A minibinder against a DUF2634 domain-containing protein

The surface covered by this binder spans a helix of the target, the loop that follows it and the exposed edge of a β-strand. The target is a DUF2634 domain-containing protein from Bacillota, and the sequence used may be a single domain of it.

Target sequence: MELKLTDGKYILGSYQTPEQTDGIEETLQRVLMKLKARRGAFIPLPEYGSRLHLLNREKPSNRIAAARQYVLEALDDEKELELMTLDLLTETDGEAKLSLSFTYKGLYTVAVEAAI

The starting binder, 63 residues long: GAANLSEEEREEFLEFFREFFDELSDEDAIVRFRIRKPGSDEEEIIRISLVDVLRERFMRFLS

The predicted pose of the binder on its target:
């Protein structure tokens, strides 16, 4: 075990690790899964996933507010994340993308664009 | 984790994975996260393949 537990890391005997990420990559994998999975599709855990797939049913004037709600809902259990910015981008092919930024552990700033 | 599930719950989980995996598009192949560490002027990029994440999670579930 390593004494870095105060930063969420227990290390003793081995220091060979990608833990320089402080768990960020695993967290980003969960974020991506939760945003892409359709909320309600996994019957045993009906609250898993997001409602982003329903965004095109919202009036255009409501879409940014709805997207923010859907992201916060999907990531509610990710207590080390804080959503900073959210925007919707329309590409030249008409495809919508979600543009997000958030902080992780109050330290890292993370930005991503993902198709929705 | 899979050892804690009933057989019915296990089957629902496997079906969810199959459906999720089948719905992936080429646009889900690689997602790029831009990361800025405290005190750094540089951004780092973490590339995540959603296909690989799903495949890994599925294999973990089976183990």
């Amino acid at each position: 075990m390593e004494l870095k537990l105060t930063d969420g890391k227990y290390i003793l005997g081995s220091y060979q690790t990608p833990e320089q990420t402080d768990g960020i990559e695993e967290t980003l994998q969960r974020v991506l899964m939760k945003l892409k999975a359709r909320r309600g599709a996994f019957i045993p855990l009906p609250e898993y996933g997001s409602r982003l797939h329903l965004l095109n049913r919202e009036k255009p004037s409501n879409r940014i507010a709805a997207a923010r709600q859907y992201v916060l809902e999907a990531l509610d259990d990710e207590k080390e994340l804080e959503l900073m910015t959210l925007d919707l981008l329309t590409e030249t092919d008409g495809e919508a993308k979600l543009s997000l930024s958030f902080t992780y552990k109050g330290l890292y700033t993370v930005a991503v664009e993902a198709a929705i | 984790g899979a050892a804690n599930l009933s057989e019915e719950e296990r089957e629902e989980f496997l079906e969810f994975f199959r459906e999720f995996f089948d719905e992936l598009s080429d646009e889900d192949a690689i997602v790029r996260f831009r990361i800025r560490k405290p005190g750094s002027d540089e951004e780092e990029i973490i590339r995540i393949s959603l296909v690989d994440v799903l495949r890994e999670r599925f294999m973990r579930f089976l183990s």

Nothing was assayed, so every structure and every effect on binding is a model's prediction.

At the start, the binder's first helix lay across the target from M33 to Y48, and its first strand paired with the target strand at T109 and A111. Its second strand and second helix rested on the target helix. Each candidate carried two binder mutations and was compared with the running best, initially this starting design. Target residues are always identified as such, and all others are the binder's.

Candidate 1. With A3→Y and P38→I, binding to the target held steady, per the model. Position 3 had no lasting contact in either form. In its loop, P38 had touched target L107. Isoleucine, which has the backbone NH that proline lacks, made a backbone hydrogen bond with that residue and also reached target Y108 and T109. The added contacts brought no clear benefit, and the starting design stayed.

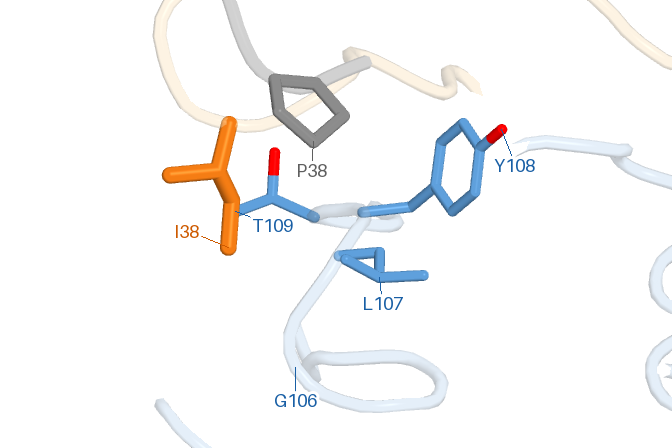
P38→I beside target L107, Y108 and T109, with the old side chain in gray, the new one in orange and target residues in blue. The close-ups each come from a single predicted structure, whose polar contacts are dashed; a bond that most other predictions lack is treated as absent in the text.

Candidate 2. Here F33→I and R57→Y were examined, and predicted binding was greatly diminished. F33, on the first strand, had bridged target L28 on the helix and target V110 and V112 on the strand, while R57, on the second helix, had only grazed the surface. The mutant could not be placed with confidence, so losing that aromatic bridge is only a plausible explanation.

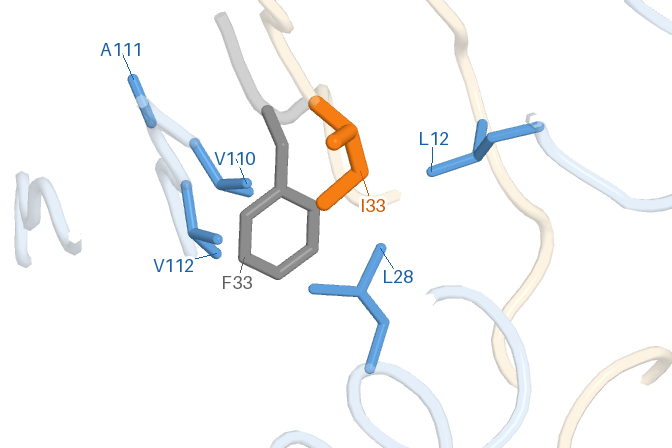
F33→I among target L28, V110 and V112.

Candidate 3. F33→R and K37→R left the binder's modelled hold far looser than that of the running best. K37 had rested against target Y108, and no reliable arrangement emerged to show where either arginine went. Lysine to arginine is a conservative exchange, so the likelier cost was putting a charge into the nonpolar site of F33.

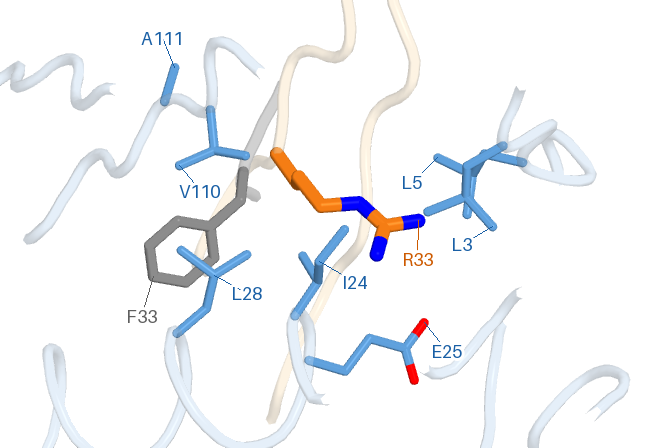
F33→R with target I24, E25, L28 and V110.

Candidate 4. E12→Q and F20→L were tried in the first helix, and computed binding stayed about level. E12 had touched target P44, and glutamine reached target I43 as well. F20 had covered target M33, K36 and A37, of which leucine kept only the alanine. A gain may have offset a loss, or both may have mattered little. Neither mutation was kept.

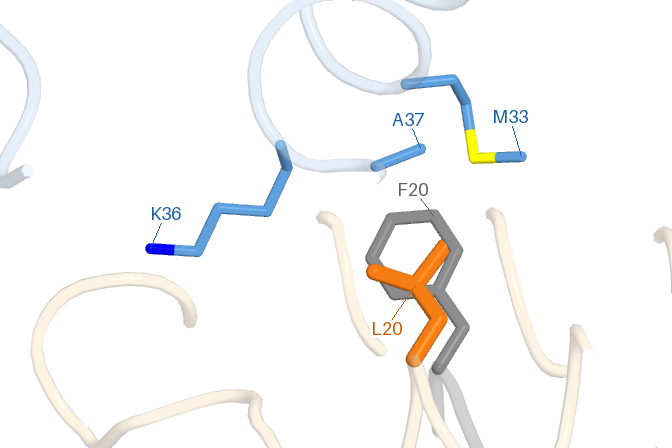
F20→L beside target M33, K36 and A37.

Candidate 5. Next came F33→Q and I46→V, which sharply diminished predicted binding. I46, on the second strand, had leaned on target E25 and L28. The mutant had no dependable position on the target, though a polar amide would presumably be a poor substitute for a phenyl ring among leucine and valine side chains.

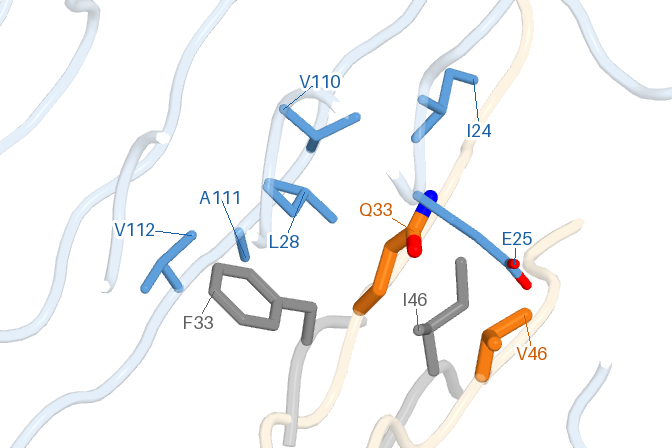
F33→Q and I46→V with target E25, L28, V110 and V112.

Candidate 6. I35→V and L54→A made the predicted hold tighter. On the first strand, valine met target I24, Y108 and V110, just as isoleucine had. On the second helix, alanine still touched target M33. Smaller side chains may have let the surfaces settle together more easily, but the unchanged contacts do not explain the gain. Both mutations were carried forward in the new running best.

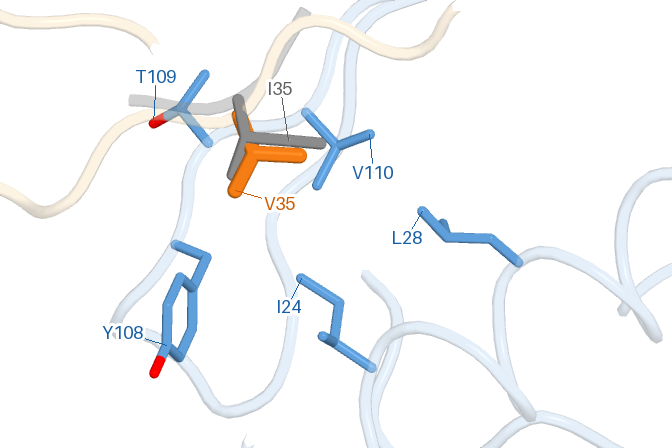
I35→V among target I24, Y108 and V110.

Candidate 7. With F16→L and E19→R, binding dropped, per the model. F16 had nestled among target A37, A41, F42 and Y48, whereas leucine merely brushed target F42 and P44. Position 19 lost a faint contact with target A41. The binder shifted, and the salt bridge from E23 to target R38 disappeared, suggesting that the ring had helped seat the first helix on the target loop.

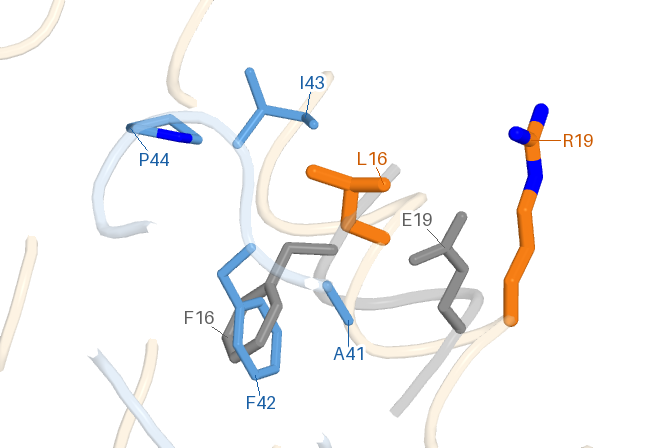
F16→L and E19→R near target A41, F42 and P44, with the old binder laid onto the new pose.

Candidate 8. Here A2→P and R34→K were examined, and predicted binding was essentially unaffected. Position 2 had no stable contact before or after. R34 was hydrogen-bonded to target A111 backbone to backbone, and lysine preserved that bond, as one would expect of strand pairing. The running best stood.

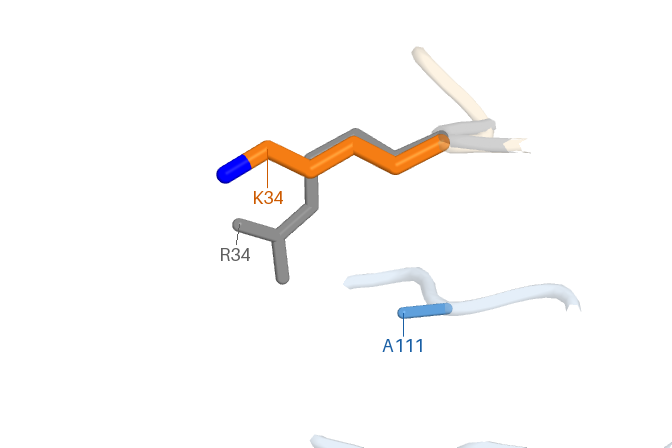
R34→K beside target A111.

Candidate 9. E12→Q and F13→T tightened the modelled hold relative to the running best. Position 12 by now touched target I43 and P44 with either side chain, and threonine lay against target F42 as phenylalanine had, so the contacts offer no clear reason. E12→Q had also appeared in candidate 4, but with a different partner, leaving the credit unassigned. Both mutations joined V35 and A54 in the running best.

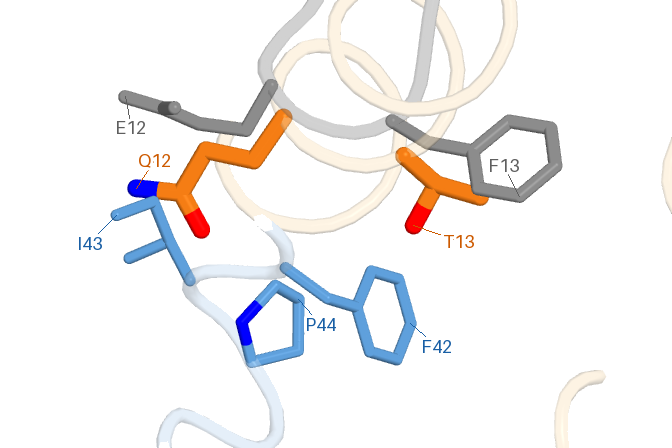
E12→Q and F13→T beside target F42, I43 and P44.

Candidate 10. E9→Q and D28→P were tried, and computed binding fell. E9 had rested on target P44, which glutamine scarcely reached. In the loop before the first strand, D28 had formed a salt bridge with target K36, while proline made no lasting contact. The lost charge pair is a reasonable suspect, although proline may also have constrained the loop, since neighboring E27 left target A115.

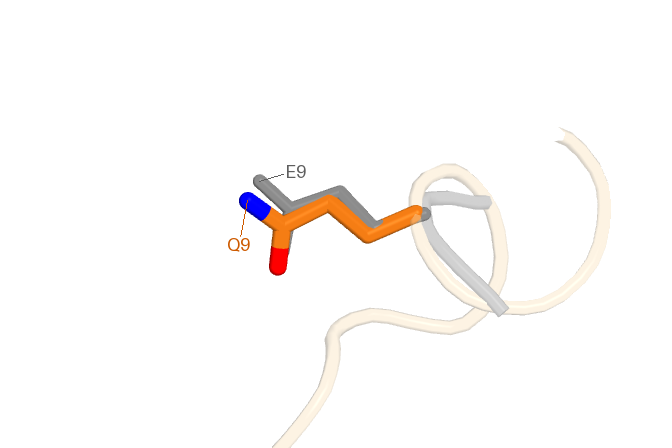
E9→Q with the old binder laid onto the new pose and no target residue near enough to draw.

Candidate 11. The pair E9→M and F20→M diminished predicted binding. M9 only skimmed target P44, while M20 retained the ring's neighbors, target M33, K36 and A37. Elsewhere, E27 lost target A115 and P38 lost target Y108. A flexible chain may cover this patch less well than a flat ring, but the two mutations were not separated.

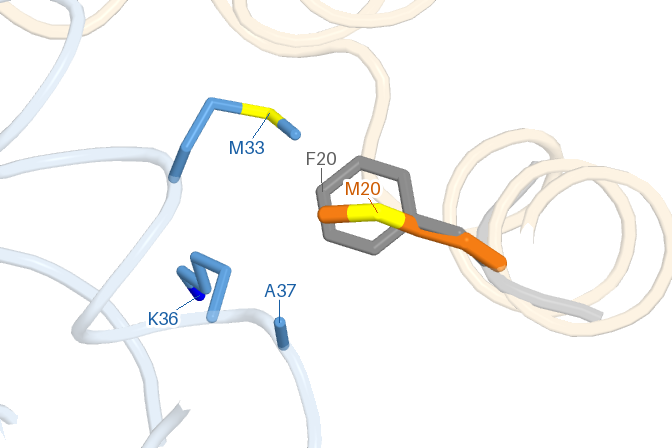
F20→M beside target M33, K36 and A37.

Candidate 12. E27→L and I46→Y left the expected hold looser. Leucine removed a negative charge near target E95, but also gave up the contact with target A115. Tyrosine spread from target L28 onto target I24 and E25, while V35 lost target I24 and F33 lost target L32. The larger ring may have gained its contacts at its neighbors' expense.

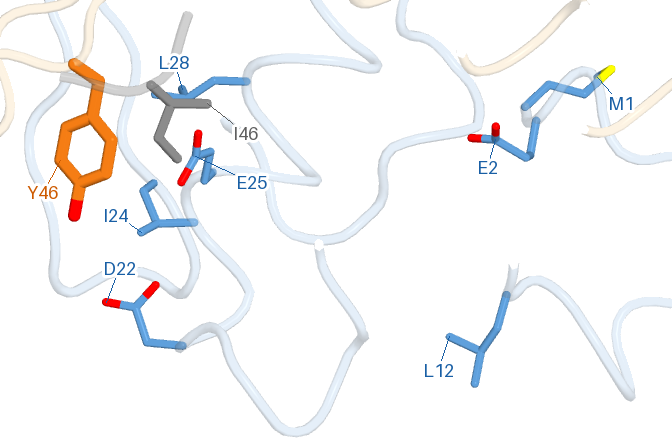
I46→Y with target I24, E25 and L28.

Candidate 13. With F33→N and I46→V, binding dropped steeply, per the model. F33 had touched target L28, L32, V110 and V112. Asparagine kept only target L28, which position 46 also continued to touch. The side-chain bridge from target helix to target strand was gone, supporting the inference that the ring mattered in the earlier F33 candidates too.

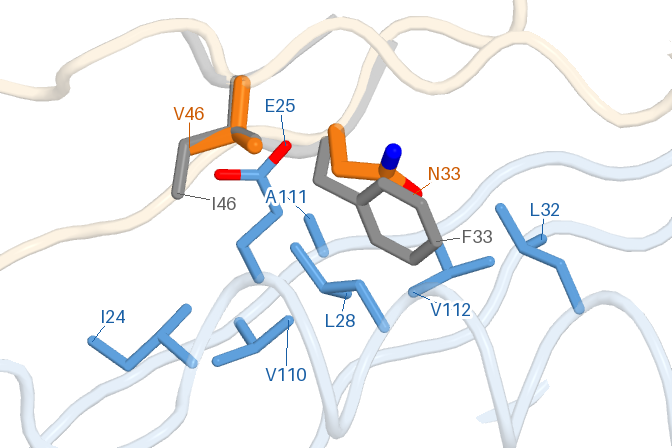
F33→N and I46→V with target L28, L32, V110 and V112.

Candidate 14. Here I45→A and I48→L were examined on the second strand, and predicted binding was diminished. Position 45 had no steady partner on the target. L48 kept isoleucine's contacts with target L28, Q29 and L32 and added target E25, but F33 lost target L32. Different branching may have disturbed the fit, or removing two β-branched residues may have weakened the strand.

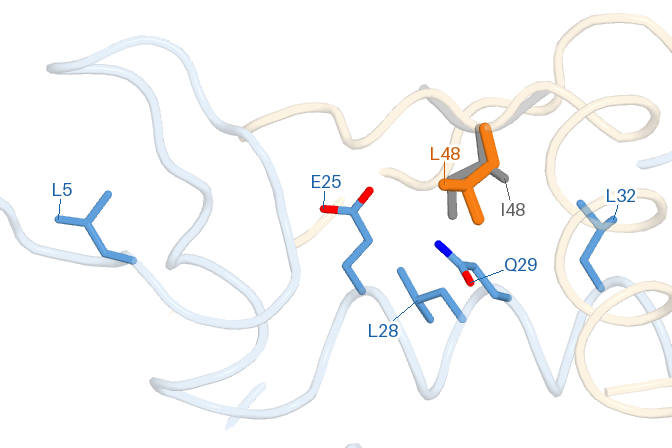
I48→L against target E25, L28, Q29 and L32.

Candidate 15. I48→K and L50→M loosened the modelled hold. Lysine formed a salt bridge with target E25 but withdrew from target L28 and Q29. On the second helix, L50 had covered target L32, M33 and K36, of which methionine kept only the leucine. The new charge pair apparently could not repay the lost packing along the target helix.

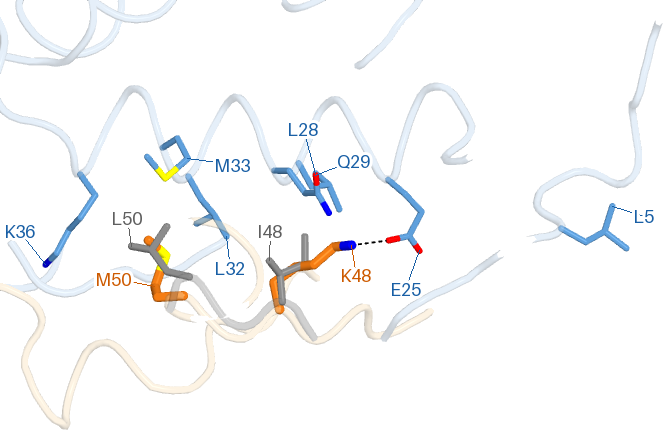
I48→K and L50→M with target E25, L28, Q29, L32, M33 and K36.

Candidate 16. F16→L and R34→H were tried, and computed binding fell a long way. Histidine kept the backbone bond to target A111. Leucine again gave up the ring's place in the target loop and only grazed target F42 and P44. The binder shifted, and Q12 lost target P44. The resemblance to candidate 7 points toward F16→L, though histidine may have added to the cost.

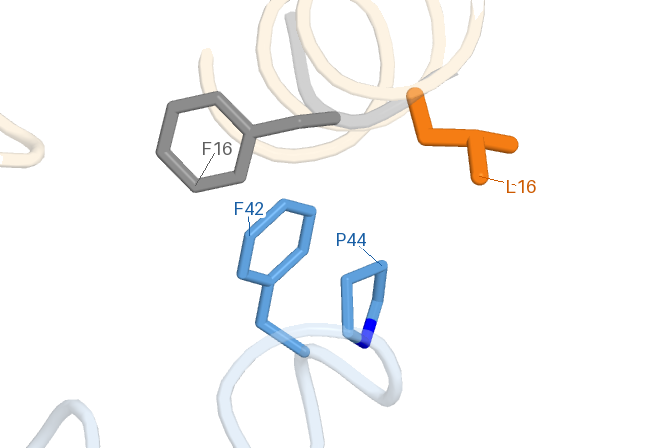
F16→L near target F42 and P44, with the old binder laid onto the new pose.

Candidate 17. Next came P38→I and A54→F, which greatly diminished predicted binding. I38 made the same contacts as in candidate 1, including the backbone bond to target L107. A54 had lightly touched target M33, whereas phenylalanine found no stable partner. Since P38→I had been tolerated in that earlier setting, suspicion falls on the bulk at position 54, which may have disturbed the binder's own packing.

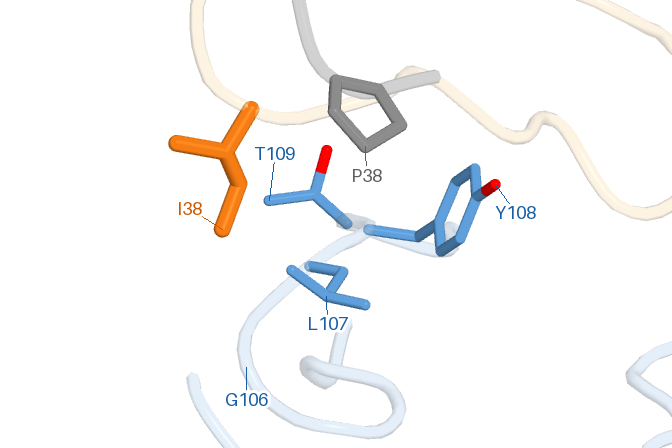
P38→I beside target L107, Y108 and T109, with the old binder laid onto the new pose.

Candidate 18. I48→W and V53→L left the predicted hold far looser. I48 had fitted against target L28, Q29 and L32, and V53 against target Q29 and M33. No trustworthy arrangement emerged for the mutant, so crowding of the target helix by two larger side chains remains an inference.

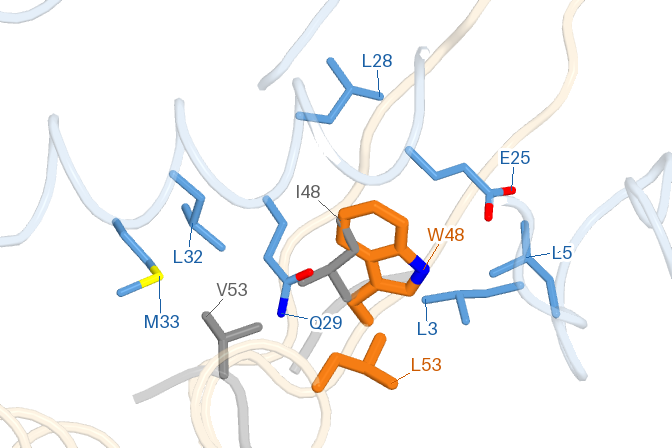
I48→W and V53→L with target L28, Q29, L32 and M33.

Candidate 19. With R32→Y and S49→N, binding held steady, per the model. Position 32 only brushed target A111 and V112 with either side chain, and loop position 49 made no lasting contact. Both seemed peripheral to the interface, and neither mutation was kept.

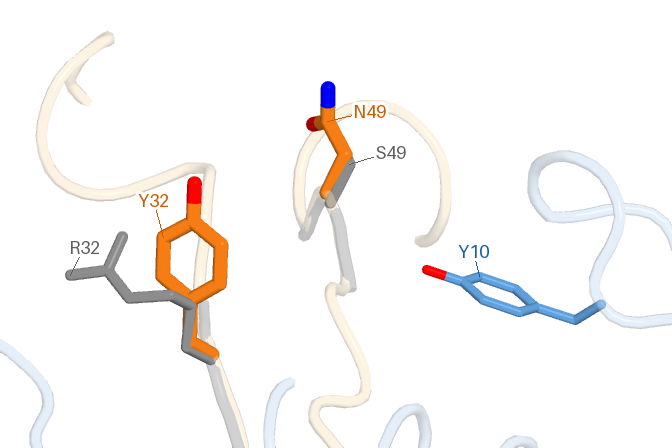
R32→Y and S49→N with target Y10.

The best design overall was candidate 9, carrying E12→Q, F13→T, I35→V and L54→A. Its predicted binding was far better than that of the starting design, and its interface was modelled with confidence.

Final sequence: GAANLSEEEREQTLEFFREFFDELSDEDAIVRFRVRKPGSDEEEIIRISLVDVARERFMRFLS

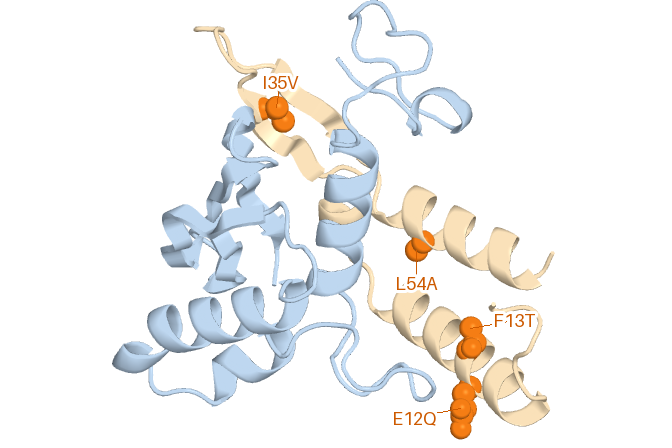
The whole final complex, with the target in pale blue, the binder in pale orange and the side chains that differ from the start as orange spheres.

So what did this target want from a binder? Mutations always came in pairs, which makes the lessons about single positions inferences. The predictions favored phenylalanine at 33, between the target's helix and strand, and at 16, in the target loop, with weaker evidence for a ring at 20. Along the target helix they favored moderately sized aliphatic side chains: I46, I48, L50 and V53. They also favored the smaller V35 and A54 together, and the neutral, polar Q12 and T13 together beside target F42 to P44.

Around that core, the favored design kept backbone pairing from R34 and R36 to target A111 and T109, along with salt bridges from E23 to target R38 and from D28 to target K36. The predictions argued against replacing F16 or F33, adding large aromatic residues at 46, 48 or 54, putting proline at 28, or trading nonpolar packing on the target helix for a new charge pair.